Nanobody design against a YdhG-like protein

The target is a YdhG-like domain-containing protein from Actinomycetes: MTTIDELVAGLDDERRETATRLCTLLDSALPEASARVYHGHPVWLDEARPVAGFKPFPRYVTFMIWNAEPIDDTSGTLVPGARMSTVKYAAAEEIDEALVRDWLARSAGVRGA

The starting binder is a nanobody, numbered sequentially like the target: QVQLVESGGGLVQAGGSLKVSCAASGRDLNYYDTAWFRQAPGKEREFVSGIHIFGDTYYADSVKGRFTISRDNTKNTVSLQMDSLKPEDTAVYYCAATNNFESDDFTASRFSYWGQGTQVTVSS

Co-folded model of the target and the binder:
Amino acid sequence: MTTIDELVAGLDDERRETATRLCTLLDSALPEASARVYHGHPVWLDEARPVAGFKPFPRYVTFMIWNAEPIDDTSGTLVPGARMSTVKYAAAEEIDEALVRDWLARSAGVRGA
Amino acid sequence: QVQLVESGGGLVQAGGSLKVSCAASGRDLNYYDTAWFRQAPGKEREFVSGIHIFGDTYYADSVKGRFTISRDNTKNTVSLQMDSLKPEDTAVYYCAATNNFESDDFTASRFSYWGQGTQVTVSS
Repeated sequence: MTTIDELVAGLDDERRETATRLCTLLDSALPEASARVYHGHPVWLDEARPVAGFKPFPRYVTFMIWNAEPIDDTSGTLVPGARMSTVKYAAAEEIDEALVRDWLARSAGVRGA
Repeated sequence: QVQLVESGGGLVQAGGSLKVSCAASGRDLNYYDTAWFRQAPGKEREFVSGIHIFGDTYYADSVKGRFTISRDNTKNTVSLQMDSLKPEDTAVYYCAATNNFESDDFTASRFSYWGQGTQVTVSS
């Protein structure tokens, strides 16, 4: 029902700037994915499999990557989890696009198994 | 694709506790919404509790405060701890999963993968 554009437009200025940059980055990095809002989260799906997404909160945007295997992140920026890794961005300037693309490439290189 | 097998059902006295578990194989549950449904004789299958892929948990009003759903990603299981059991909780409990993200409701028709069910009987 709610589109990603509608969700993003409803955010305060700082959250909207961060979310907009993530949308642009994810559309570019995952050109074959379908994107939609699922349960309040913009999510990029590869044939029904979630790949990446984010959730805006009052003071930050949580970015998430679903991964079957741990992502090797020597930067220490990703918070690892059993099923997804996350990072919280308080501002768009905190997003390191090259690093995010590297994380996505590592996660996408081993599709489901 | 994903196969689900429930365990842990049984006979318990009213006021007691029981834990049912659902082991998944073939696919990793972290890519699915998961839920417990139950069906008493002569009644339609009803939602009990669920978890969306983001980890948020949900409960039917009739079980809220008494039941706790949990997911163990390492063991690829989803479990339901049932406390303060009542005779009305008597049913076959089914584990279910879906990767249909066109909607986020816990309607049984949205769920594509089902276990065989485990019987829970609560005596007075």

All structures and binding outcomes here are computed rather than measured.

Do Tyr31Asn + Phe54Tyr leave the nanobody's binding unchanged?

Prediction: No, binding drops sharply, and no reliable pose emerges. In the starting design, Tyr31 in CDR1 lies against the target's Arg49, Pro50 and Trp66, hydrogen bonding to Arg49 and the Ala68 backbone. Phe54 in CDR2 nestles among the target's Tyr38, His39, His41, Met64 and Trp66. Losing one ring or adding a hydroxyl to the other could be responsible.

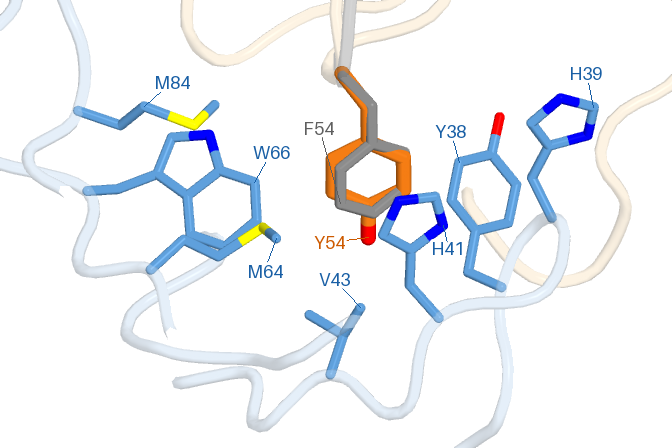
Phe54Tyr laid onto the earlier pose near the target's Tyr38, His41, Met64 and Trp66, with the old side chain gray, the new one orange and target residues blue. In every panel, a dashed line is a polar contact in that particular model; the text counts only contacts that most of the models share.

With Asp28Thr, is binding to the target tightened or loosened?

Prediction: Tightened, by the look of it, so this becomes the best design so far. Asp28 in CDR1 has no lasting target contact, and threonine only grazes the target's Ala68, while the binder's Tyr31 slips off the target's Trp66. These contacts do not explain the gain.

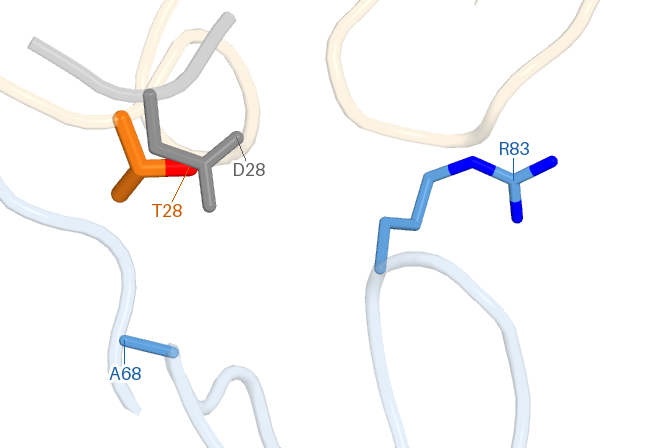
Asp28Thr with the target's Ala68 and Arg83.

Could His52Asp boost the binder's hold on the target?

Prediction: Yes, it likely boosts binding greatly, and it is carried forward with Thr28. His52 in CDR2 touches and hydrogen bonds to the target's His39; aspartate keeps only the touch. The binder's Asp33 gains a hydrogen bond to His39 as Asp104 loses one, Asn30 bonds to the target's Arg83 backbone, and Tyr31 returns to the target's Trp66. The smaller, acidic side chain may let neighboring loops settle better.

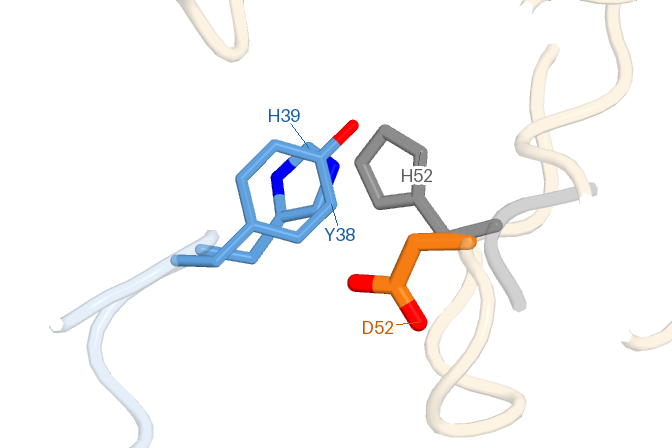
His52Asp with the target's Tyr38 and His39.

True or false: Tyr31Phe + Asp104Ile would raise the binder's affinity.

Prediction: False; affinity goes down. Phe31 keeps the tyrosine's contacts and adds the target's Asn67 and Ala68. In CDR3, Ile104 still rests on the target's Tyr38 and His39, but lacks the aspartate's hydrogen bond to the His39 backbone. The binder's Asn30 and Asp33 also lose hydrogen bonds, and Phe54 leaves the target's Lys55. Weaker polar pairing may outweigh the added packing, though neither swap is isolated.

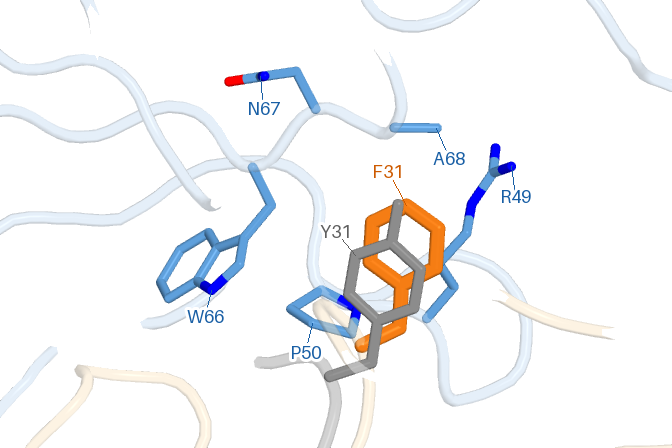
Tyr31Phe with the target's Arg49, Pro50, Trp66, Asn67 and Ala68.

Do Ile53Thr + Phe101Lys strengthen or weaken the complex?

Prediction: They weaken it severely, leaving no trustworthy pose. Ile53 in CDR2 sits against the target's Tyr38, Pro50 and Trp66, while Phe101 in CDR3 covers Tyr38, Leu45, Ala48 and Pro50 and bonds through its backbone to Arg36. Both swaps bring polar groups to a largely nonpolar patch, and either could disrupt it.

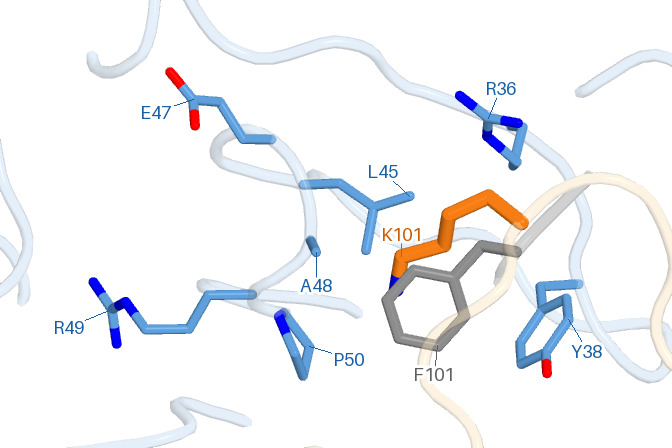
Phe101Lys laid onto the earlier pose near the target's Arg36, Tyr38, Leu45, Ala48 and Pro50.

Would leaving Tyr31Phe + Arg110Gly off the panel mean missing a better binder?

Prediction: No, binding declines steeply. Phe31 touches the same target residues as tyrosine, but glycine removes the hydrogen bond from Arg110 in CDR3 to the target's Tyr38, and the binder's Phe54 loses the target's Lys55. The missing arginine is a plausible cause, although Phe31 cannot be cleared without a trial of its own.

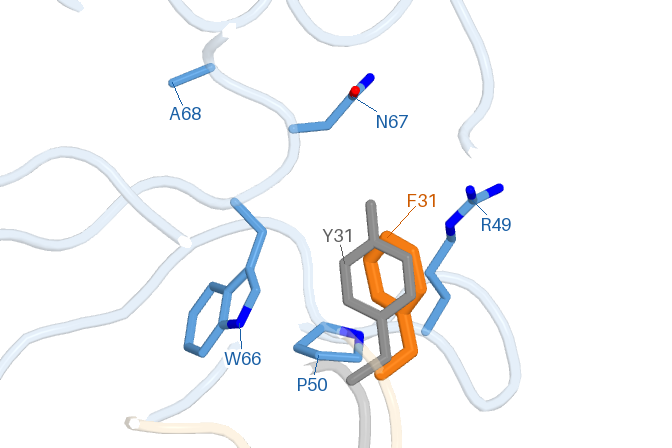
Tyr31Phe with the target's Arg49, Pro50, Trp66, Asn67 and Ala68.

Does Asp52Asn leave binding unchanged?

Prediction: No, binding goes down. Asparagine has nearly the same shape and still meets the target's His39. However, the binder's Asn30 and Asp33 lose their hydrogen bonds to the target's Arg83 backbone and His39 respectively, and Phe54 parts from the target's Lys55. This suggests that the negative charge itself helps.

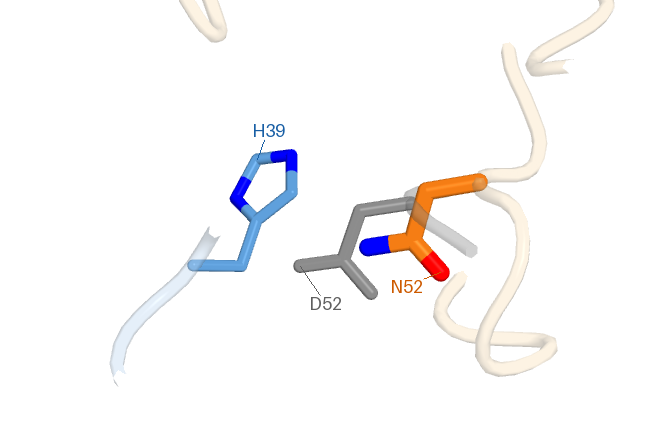
Asp52Asn with the target's His39.

With Asp52Ser, is binding tightened or loosened?

Prediction: Loosened considerably, it seems. Serine still touches the target's His39, and the only contact lost is between the binder's Phe54 and the target's Lys55. That hardly explains so large a drop; serine may lack both the charge and the reach of aspartate.

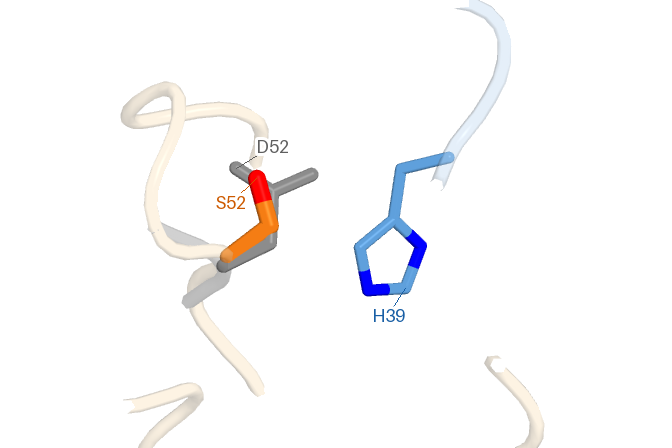
Asp52Ser with the target's His39.

Could Asp52Thr boost binding?

Prediction: No, it likely reduces binding greatly. Threonine stays against the target's His39, but the same neighboring contacts vanish as with asparagine. A new contact between the binder's framework Arg71 and the target's Arg83 pairs two positive charges. A branched, neutral side chain appears to be a poor substitute for the carboxylate.

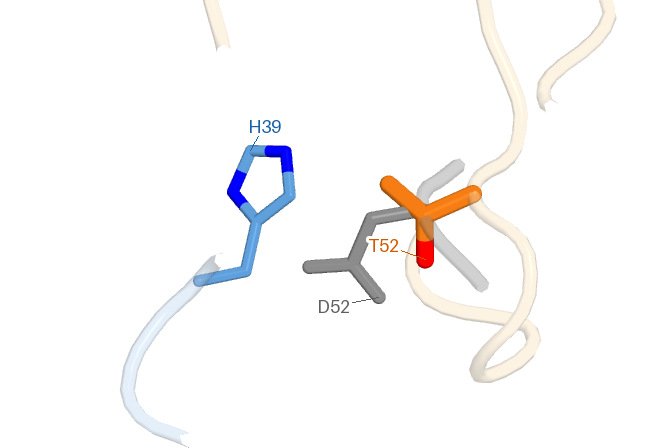
Asp52Thr with the target's His39.

True or false: Tyr31Ser + Glu102Ser would raise affinity.

Prediction: False; affinity falls a long way, and the binder finds no dependable pose. The swaps remove both the ring lying on the target's Arg49, Pro50 and Trp66 and the salt bridge from Glu102 in CDR3 to the target's Arg36. Serine is probably too short for either job, but the two effects cannot be separated.

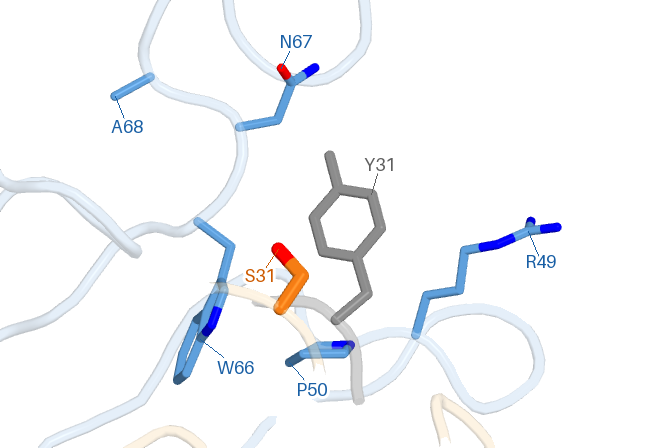
Tyr31Ser with the target's Arg49, Pro50 and Trp66.

Does Ile53Arg strengthen or weaken the complex?

Prediction: It weakens it drastically, with no convincing pose. Isoleucine fits against the target's Tyr38, Pro50 and Trp66, and its backbone hydrogen bonds to Trp66. A long, charged arginine is presumably hard to bury there. As a lone swap, it supports a need for nonpolar packing at this position, consistent with the earlier pair containing Ile53Thr.

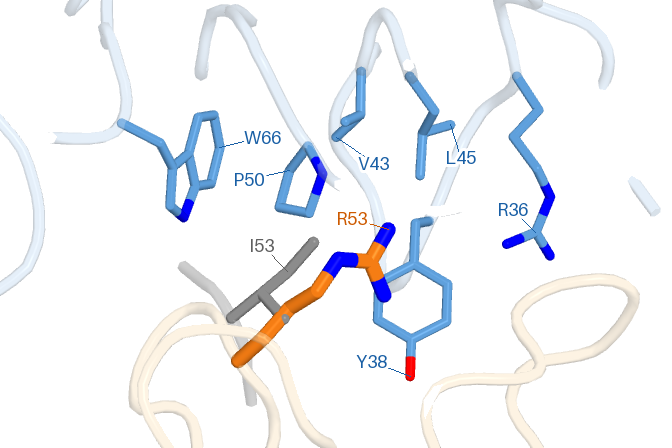
Ile53Arg with the target's Arg36, Tyr38, Pro50 and Trp66.

Would skipping Asp52Gly mean missing a better binder?

Prediction: No, it binds far more weakly. Glycine only brushes the target's His39, which the binder's Phe54 leaves and Tyr58 now meets. The binder's Asn30 and Ile53 lose hydrogen bonds, and its Arg27 approaches the like-charged Arg49 of the target. Glycine may loosen CDR2, and like the other alternatives tried here, it offers no negative charge.

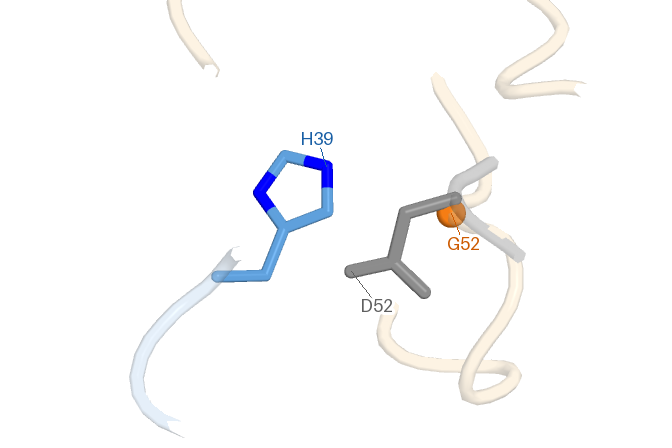
Asp52Gly with the target's His39.

Does Phe106Leu leave binding unchanged?

Prediction: No, binding goes down sharply. Phe106 in CDR3 rests on the target's His39, whereas leucine makes no lasting contact, and the binder's Tyr58 meets His39 instead. The binder's Phe101 also loses the target's Ala48 and Pro50, along with its backbone bond to Arg36. The ring at 106 may therefore brace CDR3 as well as touch the target.

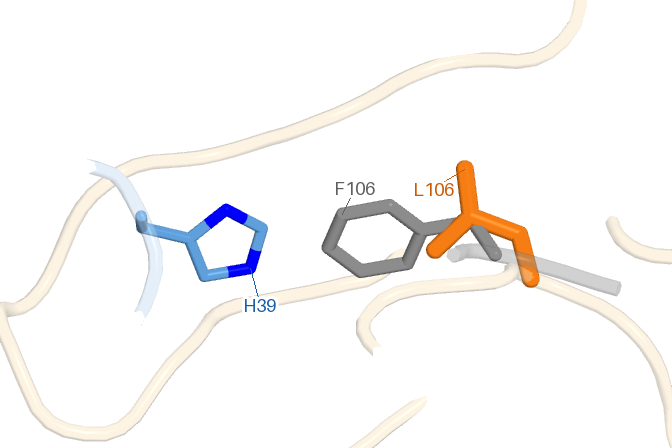
Phe106Leu with the target's His39.

With Ile51Asp + Tyr58His, is binding tightened or loosened?

Prediction: Tightened, by the look of it, and both CDR2 swaps join the best design so far. Ile51 has no stable target contact, but aspartate forms a salt bridge with the target's Arg83, which also gains hydrogen bonds from the backbones of the binder's Leu29, Asn30 and Asp52. Position 58 only skims the target's His39 with either side chain. Anchoring Arg83 is an appealing explanation, though neither swap is tested alone.

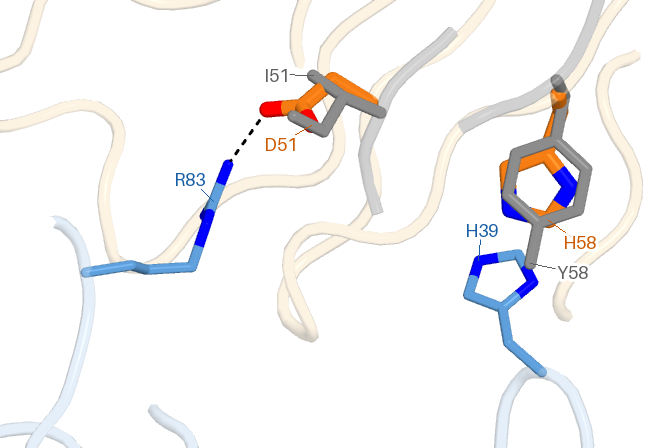
Ile51Asp + Tyr58His with the target's His39 and Arg83.

Could Phe54Ile boost binding?

Prediction: No, it likely reduces binding. Phenylalanine spans the target's Tyr38, His39, His41, Val43, Lys55, Met64 and Trp66. Isoleucine keeps only Lys55 and Trp66, adding a backbone hydrogen bond to Lys55, while the binder's Ile53 stops packing against Trp66. Being hydrophobic seems insufficient here: the pocket apparently suits a broad, flat, nonpolar ring.

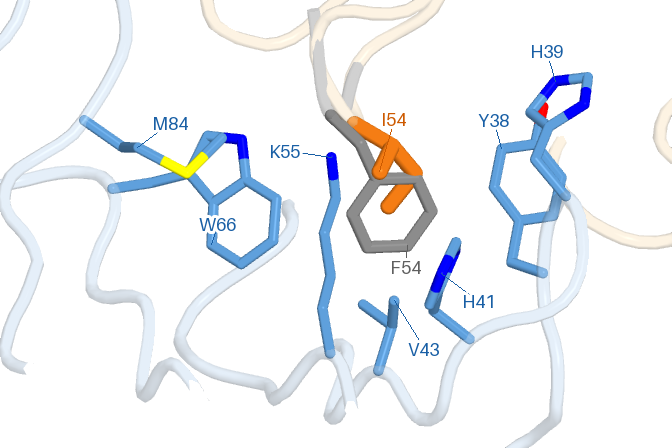
Phe54Ile with the target's Tyr38, His39, His41, Val43, Lys55 and Trp66.

True or false: Tyr31Met would raise affinity.

Prediction: False; affinity stays about level, so Tyr31 is kept. Tyrosine at this stage lies on the target's Pro50 and Trp66, and methionine covers both while also reaching Arg49 and Asn67. Neither the ring nor its hydroxyl appears essential. A sizeable, mostly nonpolar side chain may suffice, although the extra contacts bring no clear gain.

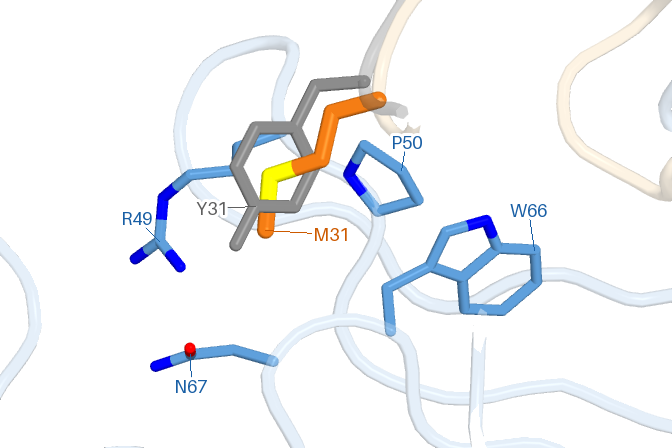
Tyr31Met with the target's Arg49, Pro50, Trp66 and Asn67.

Do Asp33Asn + Asn99His strengthen or weaken the complex?

Prediction: They weaken it greatly, and no credible pose remains. Asp33 in CDR1 hydrogen bonds to the target's Tyr38 and His39, while Asn99 in CDR3 rests against the target's Ala48. Neutralizing the aspartate could upset those bonds, or the bulkier histidine could crowd Ala48; the pair does not reveal which.

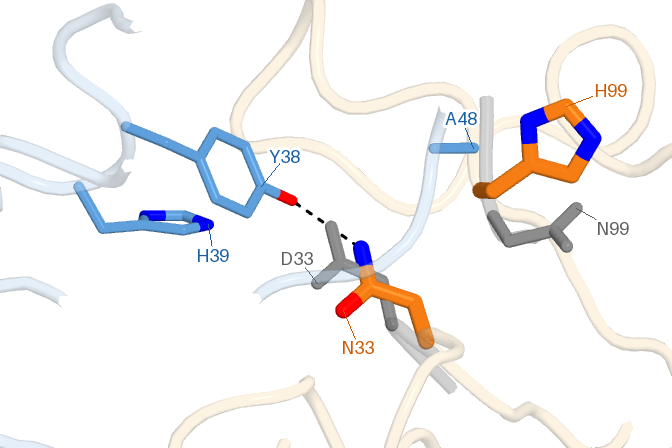
Asp33Asn + Asn99His with the target's Tyr38, His39 and Ala48.

The best design overall carries Asp28Thr + Ile51Asp + His52Asp + Tyr58His. It has a confidently modelled interface and is predicted to bind far better than the start: QVQLVESGGGLVQAGGSLKVSCAASGRTLNYYDTAWFRQAPGKEREFVSGDDIFGDTHYADSVKGRFTISRDNTKNTVSLQMDSLKPEDTAVYYCAATNNFESDDFTASRFSYWGQGTQVTVSS

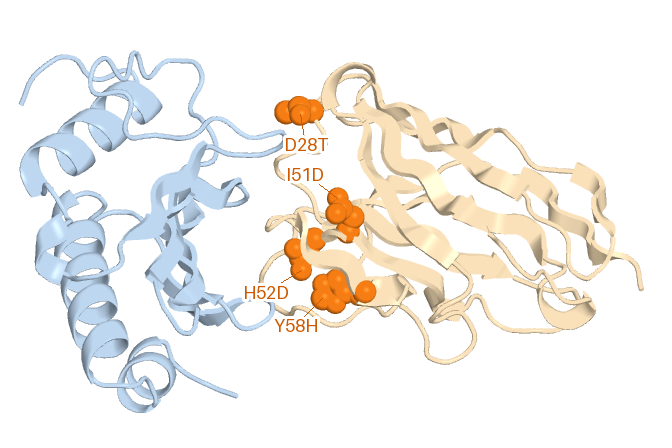
The final complex, with the target pale blue, the binder pale orange and the side chains that differ from the start as orange spheres.

For this target, the predictions favor nonpolar packing around its Tyr38, Pro50 and Trp66. On the binder, that means isoleucine at 53, phenylalanine at 54 and a large side chain such as tyrosine or methionine at 31. Phe101 extends that packing, though it is only changed in a pair.

Around the target's Tyr38 and His39, they favor the binder's Asp52 and the ring of Phe106, with hydrogen bonds from Asp33, Asp104 and Arg110, whose individual worth is untested. Binder acids also meet the target's positive charges, Asp51 pairing with Arg83 and Asp56 with Lys55. Thr28 is favored for reasons the contacts leave unclear.

The predictions argue against replacing Asp52 with any of the neutral residues tried, putting arginine at 53, or trading the rings at 54 and 106 for branched aliphatic side chains. Small polar residues at 31 also look risky, though that evidence comes only from paired swaps.